The target is aspartate 1-decarboxylase.

Target sequence: MNISLLRTKIHRATVTGADLNYEGSVSICPDLIKASGLLMNERVDIYNCNNGARFSTYVIKGKKGEICLNGAAARHVQKGDLVIICSYCGLSMDEAKKHEPTVVFVNAKNKVTEKRKEDRKNNK

Starting minibinder sequence: MSREAIEELIRHAERLEEAYREGNRYGKSRAFEDLFFVAVDNGGDRELLKEINRAALDPEKIRELKALLERLKAAA

A model of the two together, with the target as the first chain:
Amino acid sequence: MNISLLRTKIHRATVTGADLNYEGSVSICPDLIKASGLLMNERVDIYNCNNGARFSTYVIKGKKGEICLNGAAARHVQKGDLVIICSYCGLSMDEAKKHEPTVVFVNAKNKVTEKRKEDRKNNK
Amino acid sequence: MSREAIEELIRHAERLEEAYREGNRYGKSRAFEDLFFVAVDNGGDRELLKEINRAALDPEKIRELKALLERLKAAA
């Protein structure tokens, strides 16, 4: 039996653009892709902290500092909104007991300010 | 929004406040997410989301968030 767990997230990143005229995706800064361990074309869930929208899309490589919502995803954001970008993974119960998700914190310019695996002791 | 959801939001606002006092960045992140998802999942309006976001950036704003939540609870 596999259960779904948070694999990685980018916490409260700033949307830099929205483009209705491209294929549905999220363009993500290469530094954030590297820090989060997100893969090209990986499915992500995105939560808009400003308006409460929740939607899914997939990752493509963006420009430095970029978080751009493309296609249908663009309808859910405005430039300057804060988003949480999450990826989930399926793990066995044994793997789940050992799992620590990666959490990436950023500043207002989408530069990494902290990255590490979430520690259960520090979580509460 | 139900009384139960509002009471849960109040508990998470208190967790956010505690995380600030402890300097616990992960605890602040978790308390914020709990506030956010409970609010969204229970019909929280844009004013509530705005106050949650303000509290996540400024611990002085947690008091204002709690006051809003108490008003919502009284109306529920």

All binding outcomes here are computed from structures that are themselves predicted, so nothing is measured.

What happens when the starting binder takes the swaps Tyr26 to Phe, Glu33 to Thr and Asp41 to Tyr?

Result: The mutant is predicted to bind more weakly, so the starting binder remains the working design. Originally, Tyr26 rests on target Val103, Phe105, Arg116 and Glu118, while Glu33 and Asp41 form salt bridges with target Lys9 and Arg54, respectively. Removing those negative charges may be the cost, but the mutant cannot be placed reliably enough to tell.

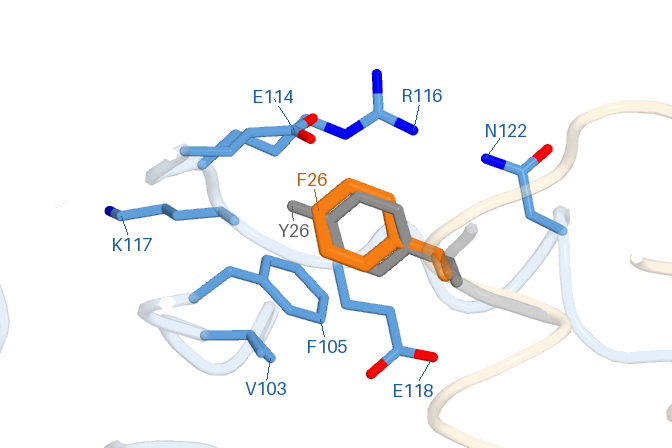
Binder Tyr26 to Phe near target Val103, Phe105 and Glu118, with the old side chain gray, the new one orange and target residues blue. Each close-up shows one of several predicted models, with close polar atoms joined by dashes; the text counts only contacts that most of the models share.

How does the binder fare with Phe32 to Tyr, Asp41 to Val and Leu57 to Asn?

Result: This combination is expected to hurt and is dropped. Phe32 lies against target Arg12 and Cys49, and Leu57 only grazes that arginine. The new contacts are uncertain, though valine cannot replace the salt bridge from binder Asp41 to target Arg54.

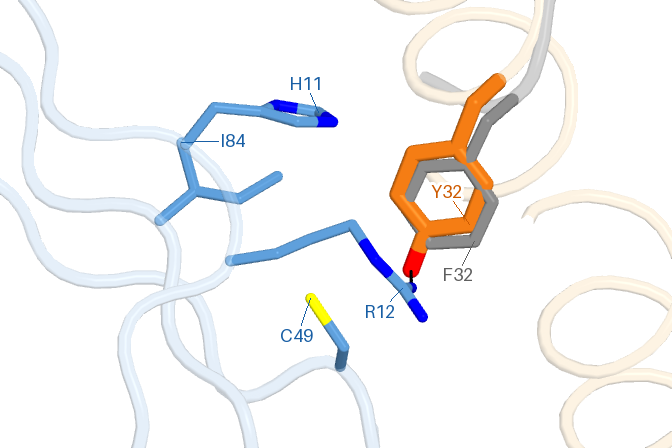
Binder Phe32 to Tyr beside target His11, Arg12, Cys49 and Ile84.

What follows from swapping binder Phe32 to Ile, Phe37 to Gln and Leu57 to Ile?

Result: Predicted binding weakens, and the working design stands. The swaps remove the rings that cover target Arg12 and Cys49 (from Phe32) and target Tyr47 (from Phe37). Lost packing is a plausible cause, although no dependable arrangement emerges for the mutant.

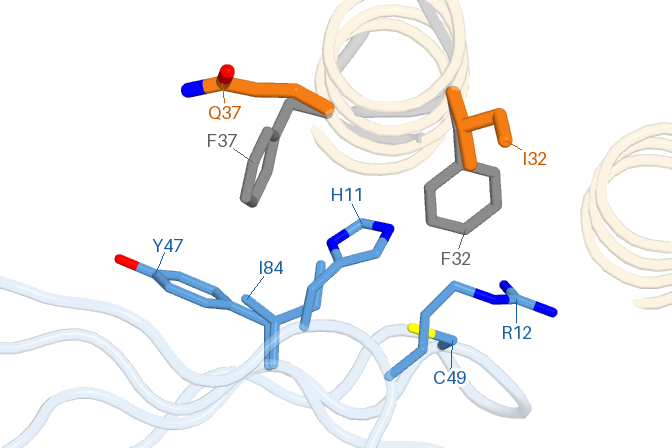
Binder Phe32 to Ile and Phe37 to Gln, overlaid on the earlier pose near target Arg12, Tyr47 and Cys49.

What do Tyr26 to His and Leu57 to Glu do for the binder?

Result: The modelled interface improves, and this mutant becomes the working design. Glu57 forms a salt bridge with target Arg12, which leucine hardly reached. The smaller His26 keeps target Val103 and Phe105 but gives up Arg116 and Glu118. Elsewhere, binder Ser29 gains a hydrogen bond to target His11, and binder Phe37 meets target Arg54. The new charge pair may drive the gain, but neither swap is tested alone.

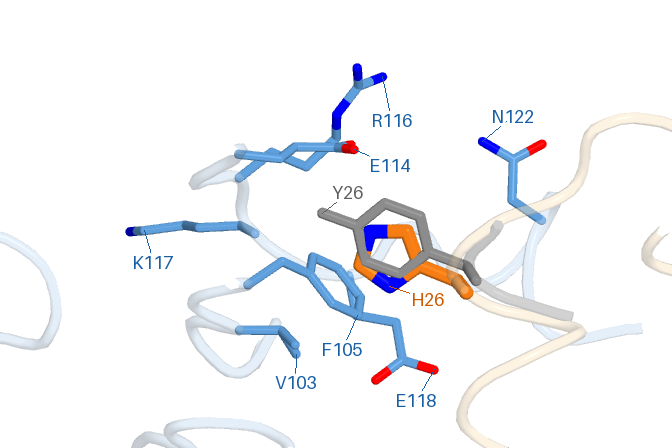
Binder Tyr26 to His among target Val103, Phe105, Arg116 and Glu118.

What if the binder now changes His26 to Trp, Phe37 to His and Glu57 back to Leu?

Result: This mutant is predicted to bind more tightly, and all three swaps carry forward. Trp26 lies against target Glu118 and hydrogen-bonds to it. His37 preserves ring contact with target Tyr47 and adds a hydrogen bond to target Arg54, which a phenyl ring cannot make. Binder Phe36 and Val40 also settle against that arginine. Together these gains apparently outweigh losing the salt bridge to target Arg12 and the hydrogen bonds to target His11.

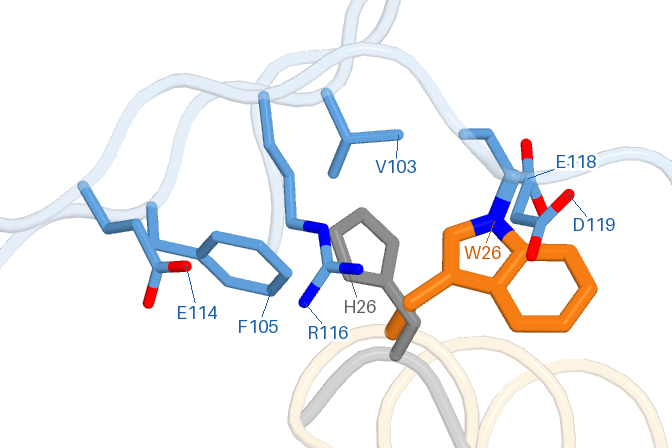
Binder His26 to Trp near target Val103, Phe105, Arg116 and Glu118.

How does the interface respond to binder Lys28 to Glu and Asn53 to Leu?

Result: The pair is expected to help and joins the working design. Lys28 had no lasting contact, whereas Glu28 forms a salt bridge with target Arg12. Asn53 hydrogen-bonded to that arginine and to the backbone of target Cys49; Leu53 instead makes nonpolar contact with target Cys49 and Leu82. Binder Leu57 also reaches target Leu82, though binder Trp26 loses its hydrogen bond. Better charge matching and a broader hydrophobic patch could both contribute.

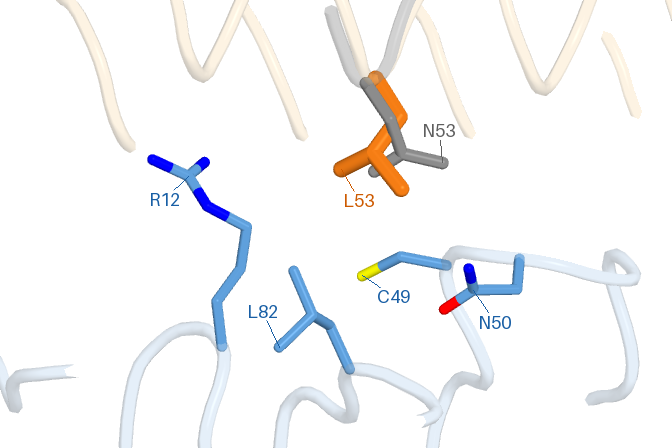
Binder Asn53 to Leu beside target Arg12, Cys49 and Leu82.

What is the effect of Glu33 to Gln together with Ala55 to Leu in the binder?

Result: Tighter binding is predicted, and both swaps are kept. Glu33 formed a salt bridge with target Lys9 and touched Ile84. Gln33, whose amide can both donate and accept hydrogen bonds, bonds to target Lys9 and Tyr88 and leans on Tyr47. Backbone hydrogen bonds appear between binder Ser29 and target Lys9, and between binder Leu57 and target Arg12, while some packing elsewhere is lost. Position 55 has no steady target contact before or after, but an indirect contribution cannot be excluded.

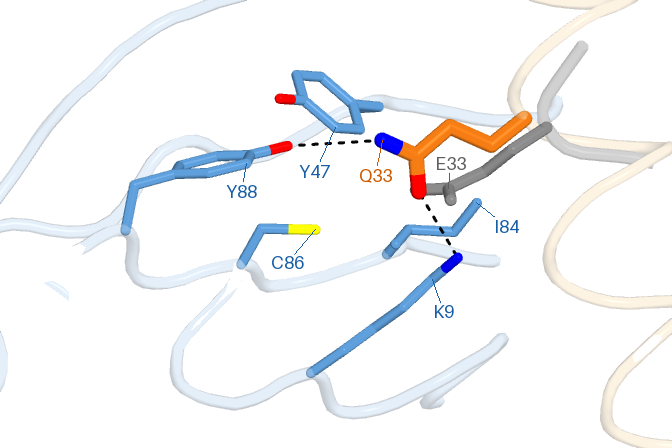
Binder Glu33 to Gln among target Lys9, Tyr47, Ile84 and Tyr88.

Where do Glu28 to Lys and Phe36 to Trp leave the binder?

Result: It is predicted to bind far more weakly, so neither swap is kept. Glu28 engages target His11 and Arg12, and lysine would return a positive charge to the arginine's neighbourhood. Phe36 fits against target Tyr47, Asn48, Gly52 and Arg54, where tryptophan may be too bulky. Both explanations are inferences, since the mutant's placement is unresolved.

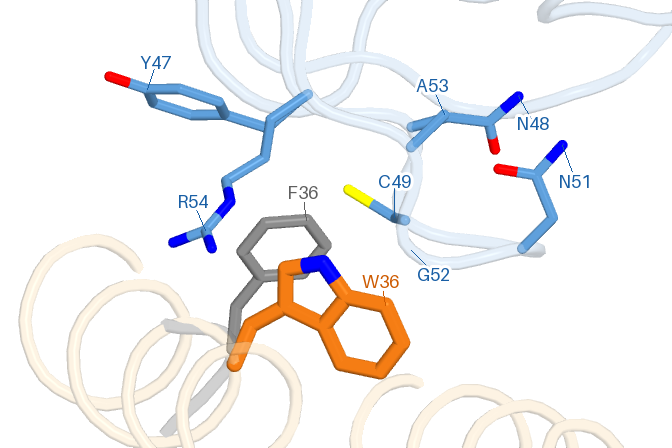
Binder Phe36 to Trp, overlaid on the earlier pose near target Tyr47, Asn48, Gly52 and Arg54.

What comes of the binder swaps Arg25 to Pro, Gly43 to Val and Pro59 to Glu?

Result: The modelled interface deteriorates, and the working design is unchanged. Pro25 touches target Phe105 as arginine did, and loop positions 43 and 59 still lack lasting target contacts. Binder Arg15 gains a hydrogen bond to the backbone of target Lys124, but binder Glu28 loses its salt bridge to target Arg12. Contacts at the swapped sites do not explain the result; changes involving glycine and proline may shift the helices.

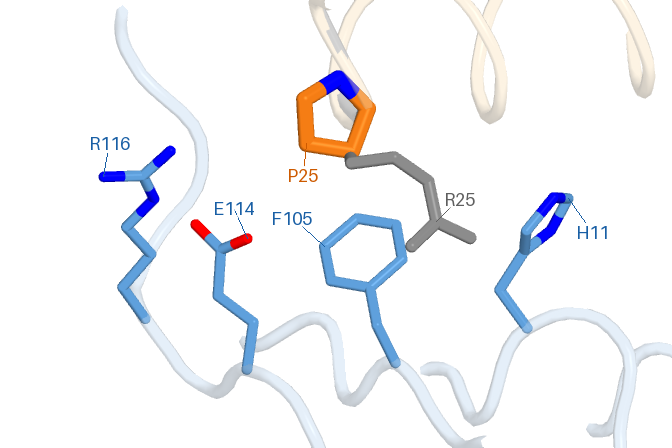
Binder Arg25 to Pro near target His11, Phe105 and Glu114.

How does a mutant with binder His37 to Phe and Val40 to Ala compare?

Result: Weaker binding is expected, and it is set aside. Phe37 contacts target Tyr47 and Arg54 but lacks histidine's hydrogen bond to the arginine. Val40 covered target Gly52 and Arg54, whereas the shorter alanine only brushes the latter. Binder Gln33 also loses its bond to target Tyr88. A looser fit around target Arg54 is a likely explanation.

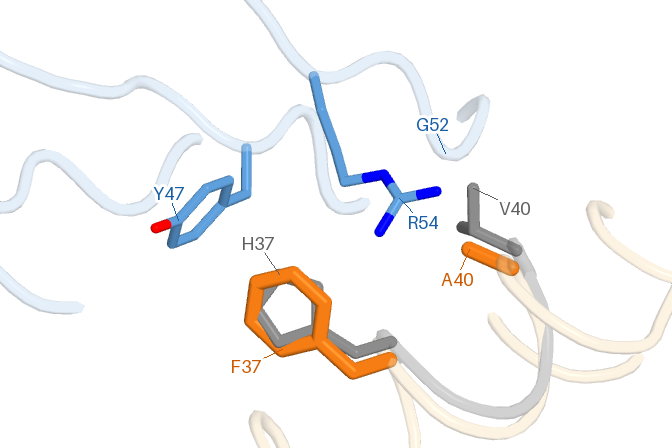
Binder His37 to Phe and Val40 to Ala beside target Tyr47, Gly52 and Arg54.

What happens when binder Phe36 to Trp is paired with His37 to Ser?

Result: The pair is expected to hurt badly and is rejected. Both original rings contact target Tyr47 and Arg54, and the mutant yields no trustworthy bound structure. Serine may be too short to fill histidine's role. Trp36 again accompanies a large decline, suggesting crowding, though it is not tested by itself.

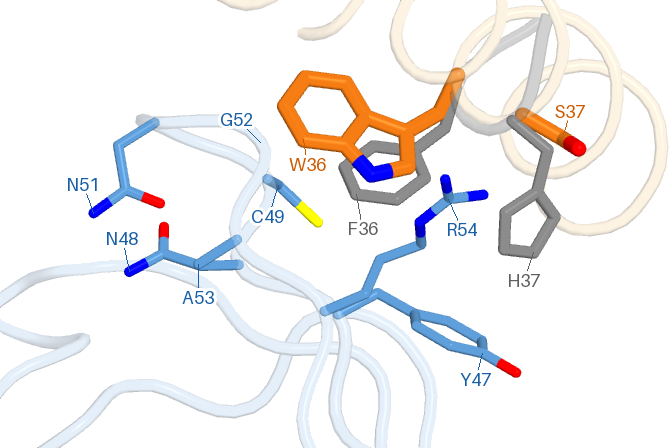
Binder Phe36 to Trp and His37 to Ser, overlaid on the earlier pose near target Tyr47, Gly52 and Arg54.

What do the binder swaps Val40 to Tyr and Leu49 to Ser bring?

Result: The modelled interface deteriorates sharply, so the working design stays. Tyr40 touches target Asn51 and Gly52, abandoning valine's contact with Arg54. Ser49 loses leucine's faint contact with target Asn51 and Gly52. Other packing is both gained and lost, so the contacts hardly explain so large a drop. Serine might also destabilize the binder's third helix.

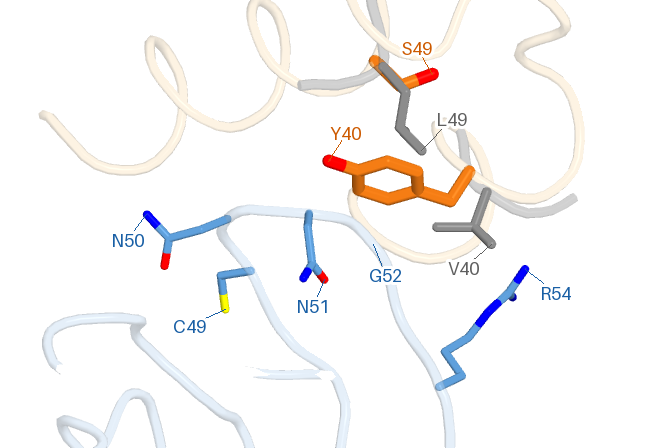
Binder Val40 to Tyr and Leu49 to Ser near target Asn51, Gly52 and Arg54.

How does the binder do with Ser29 to Asp, Lys50 to Tyr and Leu57 to Tyr?

Result: Much weaker binding is predicted, and the swaps are discarded. The small Ser29 nestles against target His11 and Phe105 while hydrogen-bonding to Lys9 and His11. Lys50 rests on target Asn51, and Leu57 on target Arg12, Cys49 and Leu82. Bulkier replacements may not fit these sites, although their actual contacts cannot be assigned.

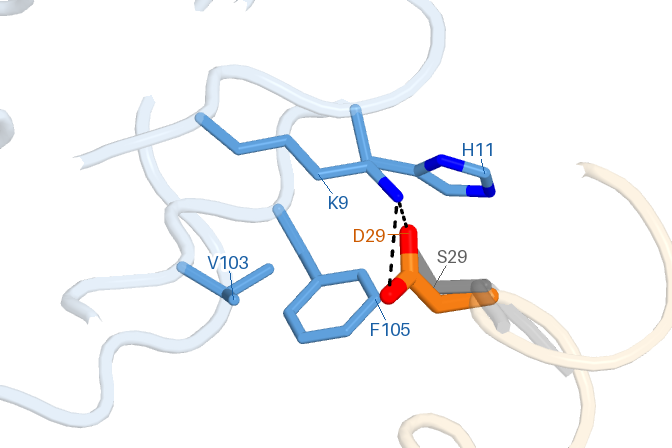
Binder Ser29 to Asp among target Lys9, His11, Val103 and Phe105.

What is the outcome of binder Arg30 to Glu plus His37 to Asn?

Result: Predicted binding is about the same, and the working design is retained. Glu30 gives up arginine's salt bridge to target Glu118 and hydrogen bond to target Asn123. Asn37 keeps the hydrogen bond to target Arg54 without histidine's packing against Tyr47, and binder Gln33 loses its bond to target Tyr88. These lost contacts seem dispensable here, unless the swaps offset each other.

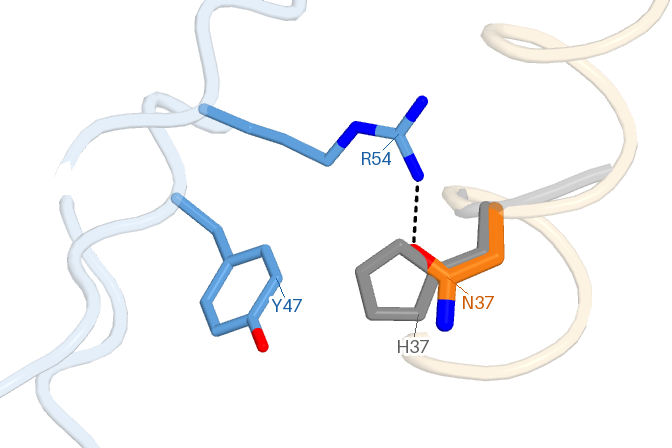
Binder His37 to Asn beside target Tyr47 and Arg54.

What if the binder's third helix takes Leu49 to Thr and Leu53 to Tyr?

Result: The mutant is predicted to bind far more weakly and is not adopted. Leu53 sits on target Cys49, while Leu49 skims target Asn51 and Gly52. With no reliable model of the new complex, possible causes are that tyrosine overfills the site or that threonine, a poorer helix former, unsettles the fold.

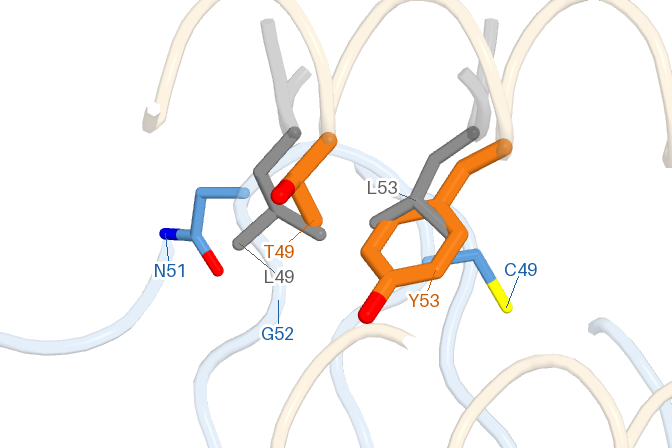
Binder Leu53 to Tyr and Leu49 to Thr near target Cys49, Asn51 and Gly52.

How do Trp26 to Tyr, Gln33 to Glu and His37 to Glu affect the binder?

Result: They are expected to hurt and are left out. Tyr26 hydrogen-bonds to target Glu118 but lacks tryptophan's reach to Pro101 and Arg116. Glu33 regains the salt bridge with target Lys9 at the expense of contacts with Tyr47 and Tyr88. Glu37 scarcely meets target Arg54, to which histidine hydrogen-bonded. Complementary charge alone does not appear to make up for lost fit.

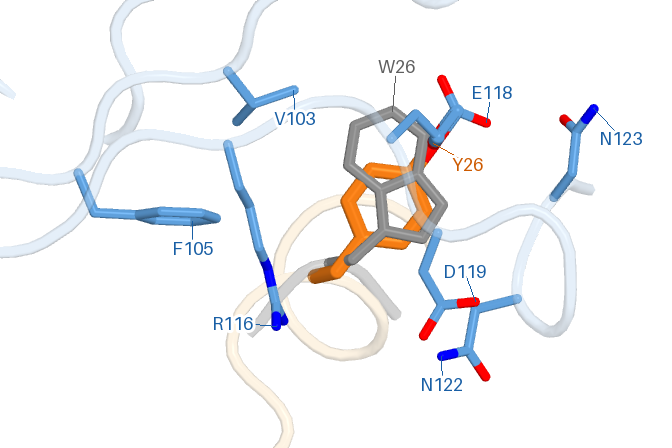
Binder Trp26 to Tyr near target Val103, Arg116 and Glu118.

The best design overall carries Tyr26 to Trp, Lys28 to Glu, Glu33 to Gln, Phe37 to His, Asn53 to Leu and Ala55 to Leu. It is predicted to bind far more tightly than the starting binder, with a confidently modelled interface.

Final sequence: MSREAIEELIRHAERLEEAYREGNRWGESRAFQDLFHVAVDNGGDRELLKEILRLALDPEKIRELKALLERLKAAA

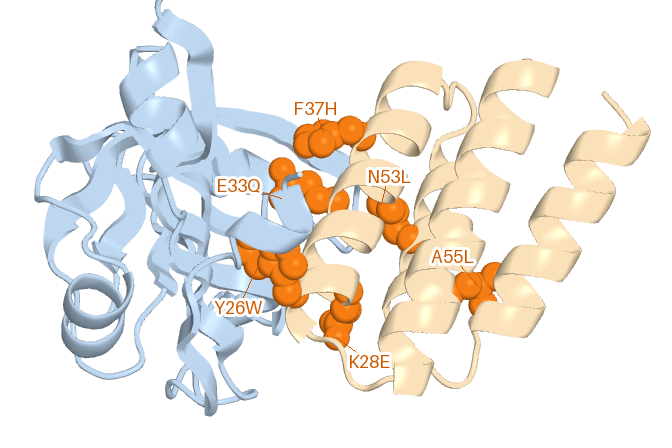
The whole final complex, with the target pale blue, the binder pale orange and side chains that differ from the start as orange spheres.

The predictions favor a binder whose second helix carries most of the interface. For packing, they favor a broad ring at 26 over target Pro101, Val103, Arg116 and Glu118, Phe32 against target Cys49 and Ile84, and Phe36 and a compact Val40 around target Gly52 and Arg54. From the third helix, leucines at 53 and 57 cover the patch at target Cys49 and Leu82.

Among polar residues, they favor acids at 28 and 41 facing target Arg12 and Arg54, a small Ser29 beside target Lys9 and His11, and Gln33 linking target Lys9 and Tyr88. Position 37 suits histidine or asparagine, each hydrogen-bonded to target Arg54.

The predictions disfavor mutants with larger side chains at binder positions 29, 36, 40 or 53, small polar replacements for Leu49, or loss of Asp41. Because every mutant combines swaps, each of these single-position preferences remains an inference.